User: What surface of this PIN domain-containing protein, from Candidatus Marsarchaeota group 2, does the 66-residue minibinder cover?

Target: MLRSLITRWIFAVCWGRRELNATSVYVDSNVFIAPLLYDNPRSEAAAAVLRMIETKKVSAYTSTLTWDEVVWVVRRTLGKADSIEAGKKLLGFPNLRFIPTSEEVVRGAQGLVADWDLDPRDAIHIASALSKRVNILVSDDSDLNVPAGLRRLSTGSFIEERG

Starting binder: MSEVQRAAREVEREAEKLRDDATASWILSMAISALQSDPNDDPATTARKAKKLRRIRRLLRLLRRL

Here is the predicted structure of the unmutated complex.
Amino acid sequence: MLRSLITRWIFAVCWGRRELNATSVYVDSNVFIAPLLYDNPRSEAAAAVLRMIETKKVSAYTSTLTWDEVVWVVRRTLGKADSIEAGKKLLGFPNLRFIPTSEEVVRGAQGLVADWDLDPRDAIHIASALSKRVNILVSDDSDLNVPAGLRRLSTGSFIEERG
Amino acid sequence: MSEVQRAAREVEREAEKLRDDATASWILSMAISALQSDPNDDPATTARKAKKLRRIRRLLRLLRRL
């Protein structure tokens, strides 16, 4: 019931030019973190996703929350100077749009927490993707509980489908 | 030339081929401290820095294929 009202309200606000955005994807913070910190196959797949964004093979969204998550991890692992530099480069990354964590997004996230057993940060990412009507979420979190209309792809699966 | 200096030179050669690439710049974010060779580094620190630079080189070479 509450899910239906929220969905209808979002549709009414976003009607028209905000039909399904099939050419855009949403990327989580680990797409940025993995190439910086890890020496594993997912690090290579994440770098390839970033390359596709940069070269305009895919249009990408992420959240302003992604800035917080990336900078915090880099600060804890590599130090303050590196985190400041990472923050600047993230915010300036080409062909990447940051969705504000607005009250509208948070109200959507509240419904997702209640209905989909999501923690708040995951709910913000999913609500952000839905607010732009993006149907693909690029995330290596295999346990992520995504609602109908959103399809999670690992970085590896995404590269395999698009390469 | 030290192990770190050689590895850094290899990274610089690969990075020049990718000049102005944002993904390469992103990956190079983690090279700032490792490119600072220090003659007072112990052998473990030298090896760790060089290993990080070699990983960066591998990622930059991957980007060139994409």

Advisor: A mostly helical surface, where the target's nonpolar Phe32, Leu36, Leu50 and Leu78 lie alongside its charged Glu44, Arg51, Glu54 and Lys89. All structures and binding changes here are predictions, not measurements.

User: Do the binder mutations W26L and M30Y improve binding?

Advisor: No, predicted binding regresses. In the binder's second helix, Trp26 rests against target Phe32, Leu50 and Leu90, and Met30 against target Leu36 and Leu78. The variant has no reliable placement, so its contacts are unknown and neither mutation can be singled out.

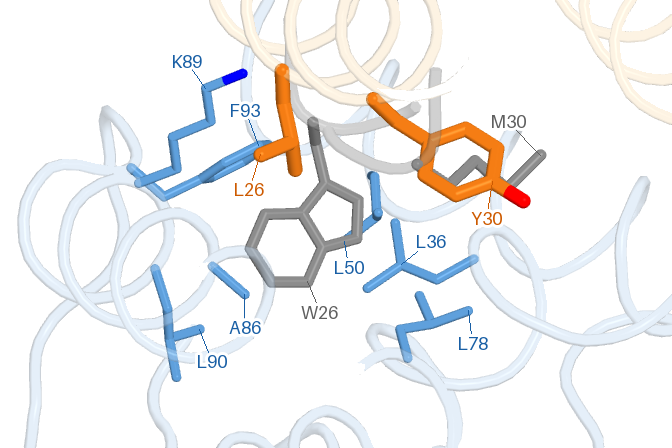
W26L and M30Y overlaid on the earlier pose near target Leu36, Leu50 and Leu78, with old side chains gray, new ones orange and target residues blue. In every panel, a dashed line is a polar contact in that particular model; some don't hold up in repeat predictions, and the text doesn't count them.

User: Is S25G with W26L worse than the best design so far?

Advisor: Yes, it is predicted to be worse. Binder Ser25 hydrogen-bonds to target Lys89. Glycine removes its hydroxyl and may loosen the helix, though the variant's pose is too uncertain to tell.

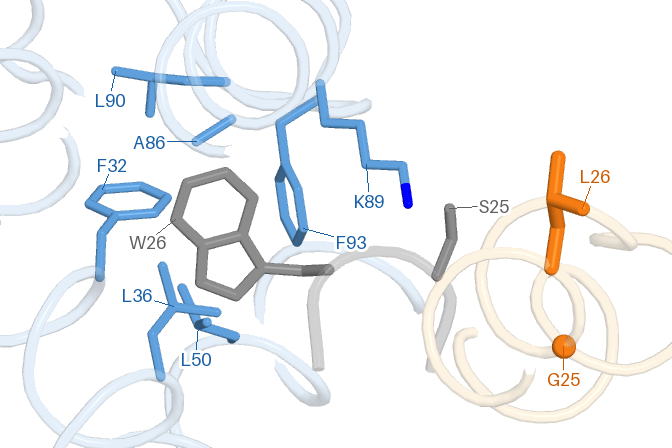
S25G and W26L overlaid on the earlier pose near target Phe32 and Lys89.

User: I claim I27V, L59W and L66I make a better binder. Agree?

Advisor: Disagree; modelled binding is worse. Binder Ile27 grazes target Pro35, Leu59 in the third helix meets target Glu44, and terminal Leu66 meets target Ala48 and Arg51. Tryptophan may be too bulky, but no dependable pose shows that.

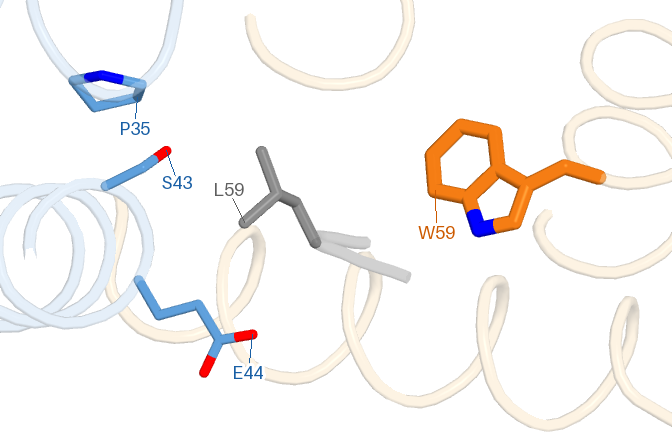
L59W overlaid on the earlier pose beside target Pro35, Ser43 and Glu44.

User: Do A22I, T23W and I32Y bring an improvement?

Advisor: No, a predicted regression, with no settled pose. Binder Ala22 and Thr23 hydrogen-bond to target Glu54, while binder Ile32 has no steady partner. Larger side chains could crowd the Glu54 contact, and tryptophan lacks threonine's hydroxyl.

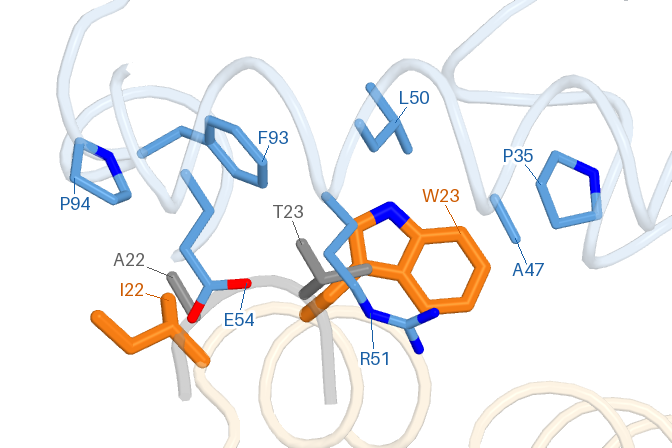
A22I and T23W near target Arg51, Glu54 and Phe93.

User: Is D20E with I32Y worse?

Advisor: No, the predictions are comparable, so the starting design stays. Binder loop residue 20 only brushes target Glu54 either way. The new Tyr32 reaches target Ala81 and Asp82 without evident benefit. Its tolerance here points to A22I or T23W in the previous loss.

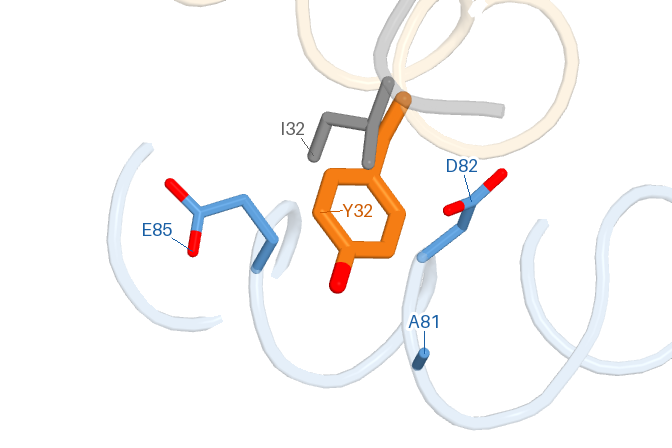
I32Y beside target Ala81, Asp82 and Glu85.

User: Suppose I say S25K, M30G and L66V bind better.

Advisor: I disagree; the prediction is worse, and the placement unclear. Lysine at binder position 25 may repel target Lys89, glycine gives up methionine's packing on target Leu36 and Leu78, and valine shortens the reach toward target Ala48.

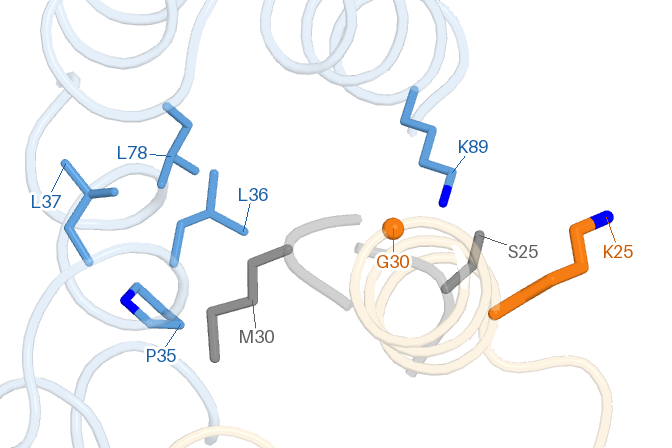
S25K and M30G overlaid on the earlier pose near target Leu36, Leu78 and Lys89.

User: Are T23M, W26T and I27W an improvement?

Advisor: No, computed binding declines, and no convincing pose emerges. Methionine cannot replace the hydroxyl of binder Thr23 beside target Glu54, and threonine offers little to the nonpolar patch around target Phe32. Tryptophan also adds bulk near target Pro35.

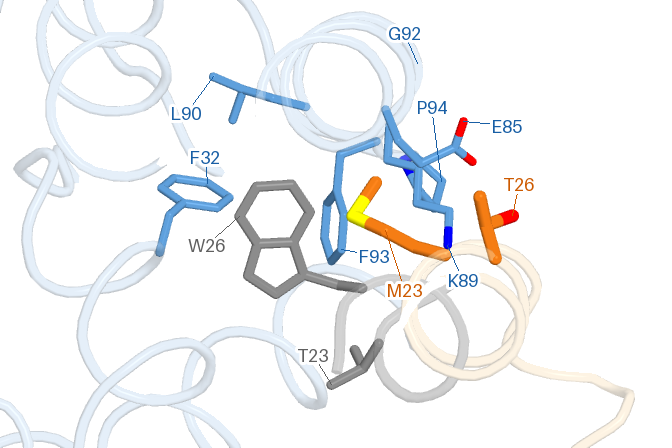
T23M and W26T overlaid on the earlier pose near target Phe32, Lys89 and Phe93.

User: Is the S33M, L59I and L63D variant worse?

Advisor: Yes, worse in the model, with its position unresolved. Binder Ser33 skims target Asp82, Leu59 meets target Glu44, and Leu63 lies against target Ala47 and Arg51. Aspartate plausibly suits that last packing role poorly.

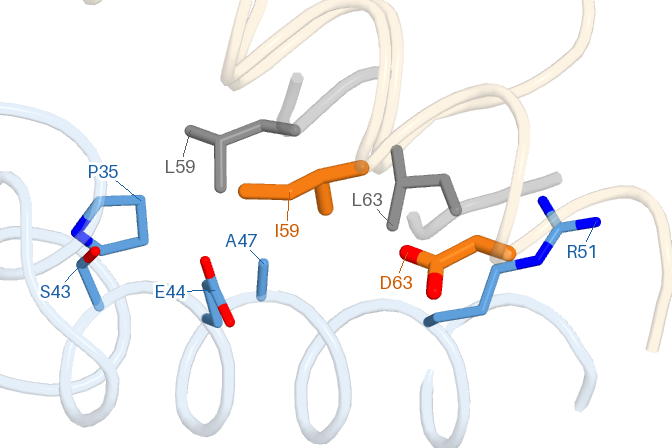
L59I and L63D near target Glu44, Ala47 and Arg51.

User: My claim is that A22F with R55E binds better.

Advisor: Disagree; it is expected to bind worse. Binder Ala22 nestles against target Phe93 and Pro94, where a ring may not fit. Binder Arg55 hydrogen-bonds to target Tyr38's backbone beside target Asp39, which could repel glutamate. No firm pose tests either idea.

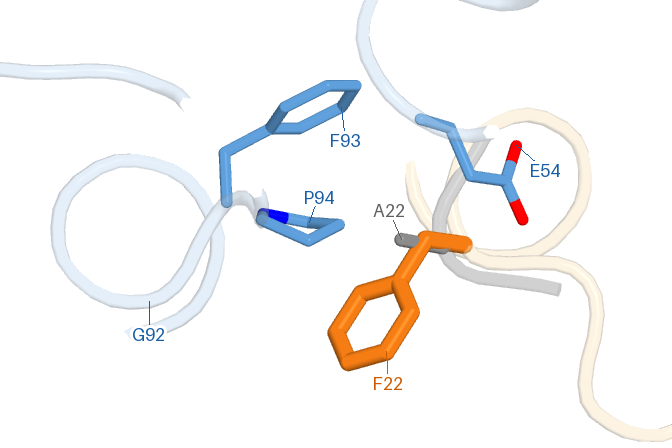
A22F beside target Glu54, Phe93 and Pro94.

User: Do E12A, D21N and L62F improve binding?

Advisor: Yes, a large predicted improvement, and all three carry forward. Binder Asp21 forms a salt bridge with target Arg51 but sits near the like-charged target Glu54. Neutral asparagine gives up the bridge and presumably relieves the repulsion. Binder Phe62 keeps target Glu44 and adds target Ala48, while position 12 has no steady contact. The credit cannot be divided.

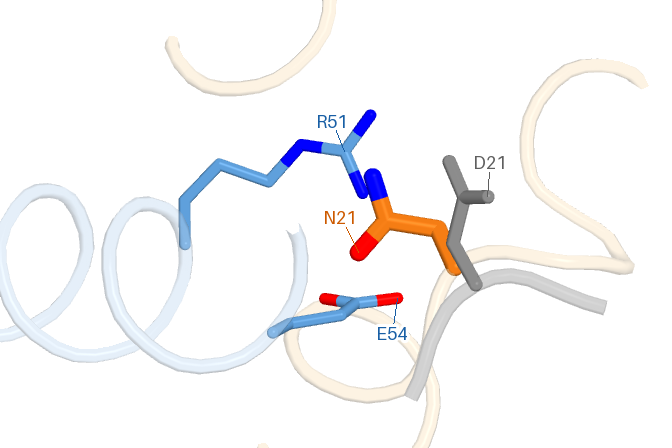
D21N beside target Arg51 and Glu54.

User: Is D20N with L63Q worse than this new best design so far?

Advisor: Yes, far worse by prediction, with no trustworthy pose. Binder Asp20 hardly reaches target Glu54, whereas Leu63 packs against target Ala47. Making that contact polar may matter more.

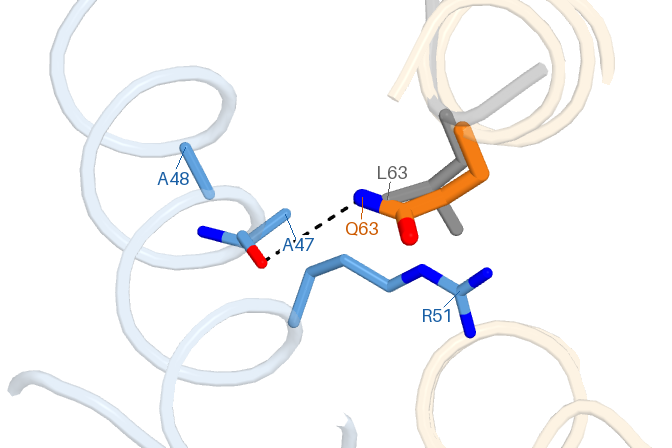
L63Q beside target Ala47, Ala48 and Arg51.

User: Would you agree that A22K, R58H and L63F bind better?

Advisor: No, modelled binding is much worse, and the new contacts are unknown. Histidine likely forfeits binder Arg58's salt bridge with target Asp39. Lysine and phenylalanine could crowd target Pro94 and Ala47, respectively.

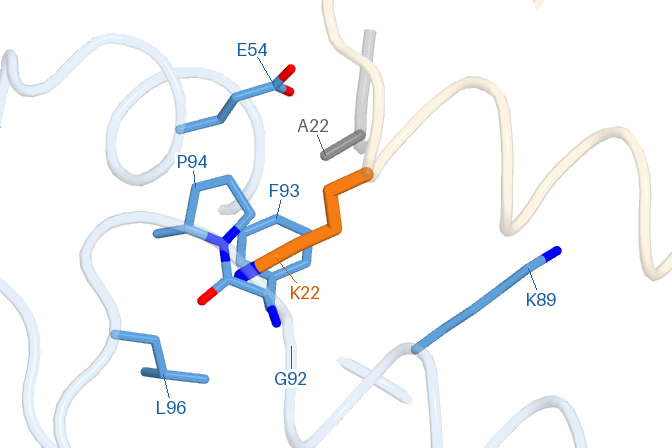
A22K overlaid on the earlier pose near target Glu54, Phe93 and Pro94.

User: Are A15G, M30F and L35S an improvement?

Advisor: Yes, a large one in the predictions, and all are kept. Where binder Met30 now packs only on target Leu36, phenylalanine also reaches target Pro35 and Leu78, probably filling that nonpolar patch better. Binder Ser33 gains a backbone hydrogen bond to target Asp82, while Trp26 loses target Leu36. Binder positions 15 and 35 have no steady contacts but may contribute indirectly.

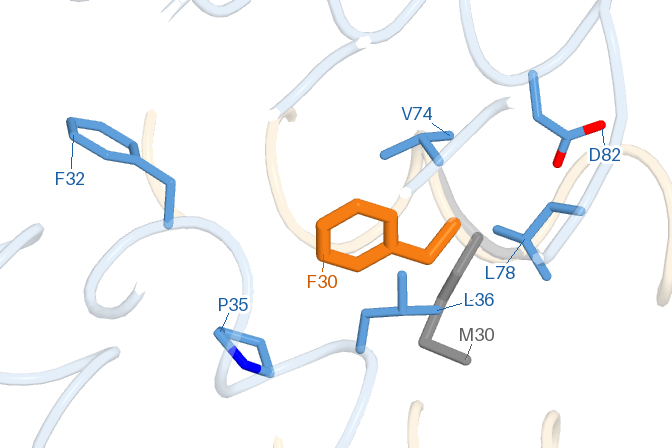
M30F among target Pro35, Leu36, Val74 and Leu78.

User: Is the K52M, F62N and L63F variant worse?

Advisor: Yes, it is predicted to be far worse, with no clear placement. Asparagine removes the binder ring lying against target Glu44, a possible cause. Binder Lys52 and Leu63 make only glancing contacts, near target Leu78 and Ala47.

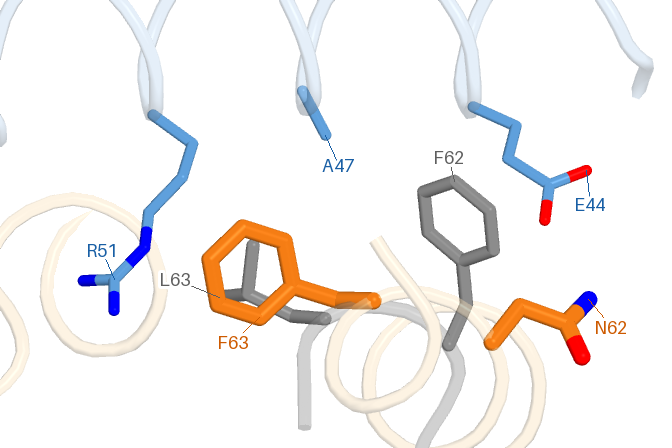
F62N and L63F near target Glu44, Ala47 and Arg51.

User: I claim W26L with K52I binds better. Agree?

Advisor: Agree, predicted binding is better, and both carry forward. Binder Leu26 keeps target Phe32 and Lys89 but loses tryptophan's hydrogen bond and wider reach, and Ser25 loses its hydrogen bonds to target Lys89. Meanwhile binder Ser29 gains target Glu85 and Ala86, and Ile32 gains target Ala81, so the helix may settle differently. Binder Ile52, like the lysine, only grazes target Leu78. W26L's earlier losses came with other partners and before Phe30, so context seems to matter.

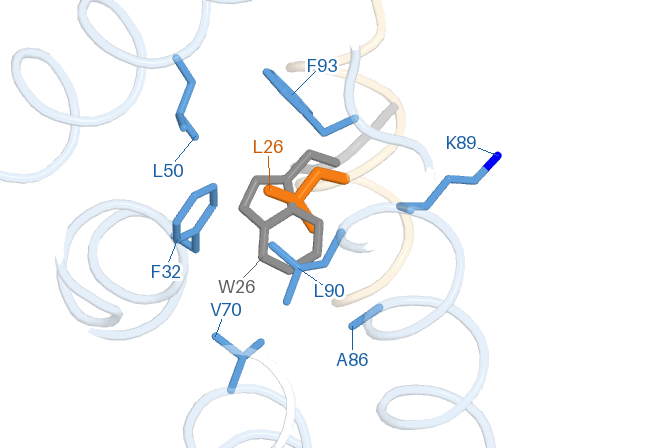
W26L near target Phe32, Ala86 and Lys89.

User: Do S25G, F30Y and F62L improve binding?

Advisor: No, a large predicted regression without a credible pose, so none is kept. Tyrosine would put a hydroxyl among target Leu36, Val74 and Leu78. Glycine trims the binder's contact with target Lys89, and leucine removes the ring beside target Glu44. Any of these could contribute.

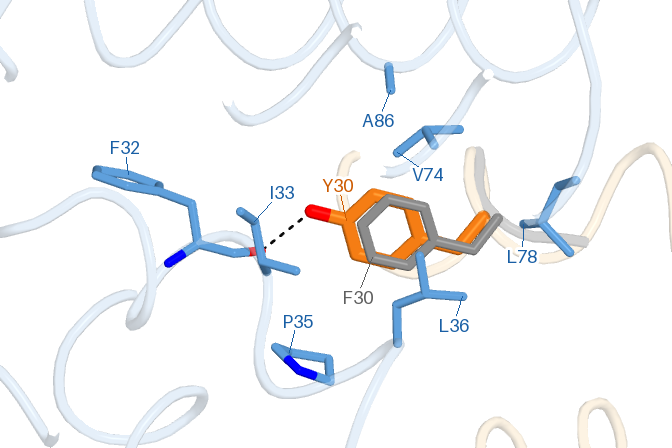
F30Y among target Leu36, Val74 and Leu78.

User: Which design is best overall?

Advisor: The one carrying E12A, A15G, D21N, W26L, M30F, L35S, K52I and L62F. It has a confidently modelled interface and is predicted to bind far better than the start.

Final binder: MSEVQRAAREVAREGEKLRDNATASLILSFAISASQSDPNDDPATTARKAKILRRIRRLLRFLRRL

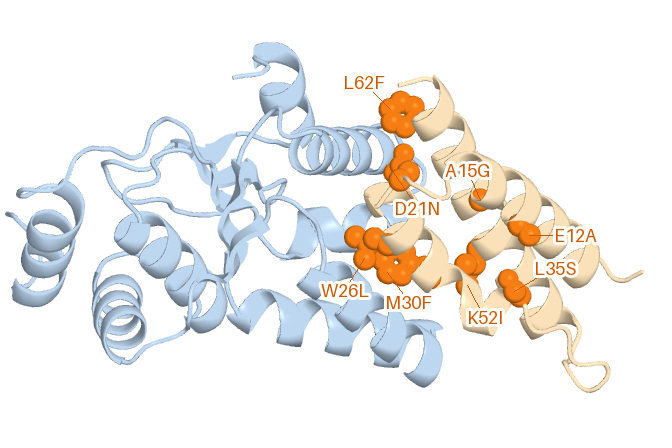
The whole final complex, with the target pale blue, the binder pale orange and side chains that differ from the start as orange spheres.

User: What does this target want from a binder?

Advisor: The predictions favor a second helix with small Ala22 and hydroxyl-bearing Thr23 at target Glu54, and neutral Asn21 just before them. They favor nonpolar Leu26 against target Phe32, at least alongside Phe30, which covers target Leu36, Val74 and Leu78. Binder Ser25, Ser29, Ile32 and Ser33 line the target's Ala81 to Lys89 stretch.

On the third helix, they favor Arg55 and Arg58 near target Tyr38 and Asp39, with Leu59 and Phe62 against target Glu44. Since the mutations come in groups, the warnings are tentative: on the binder, avoid bulk at 22 and 23, glycine or lysine at 25, tyrosine or glycine at 30, and replacing Leu63.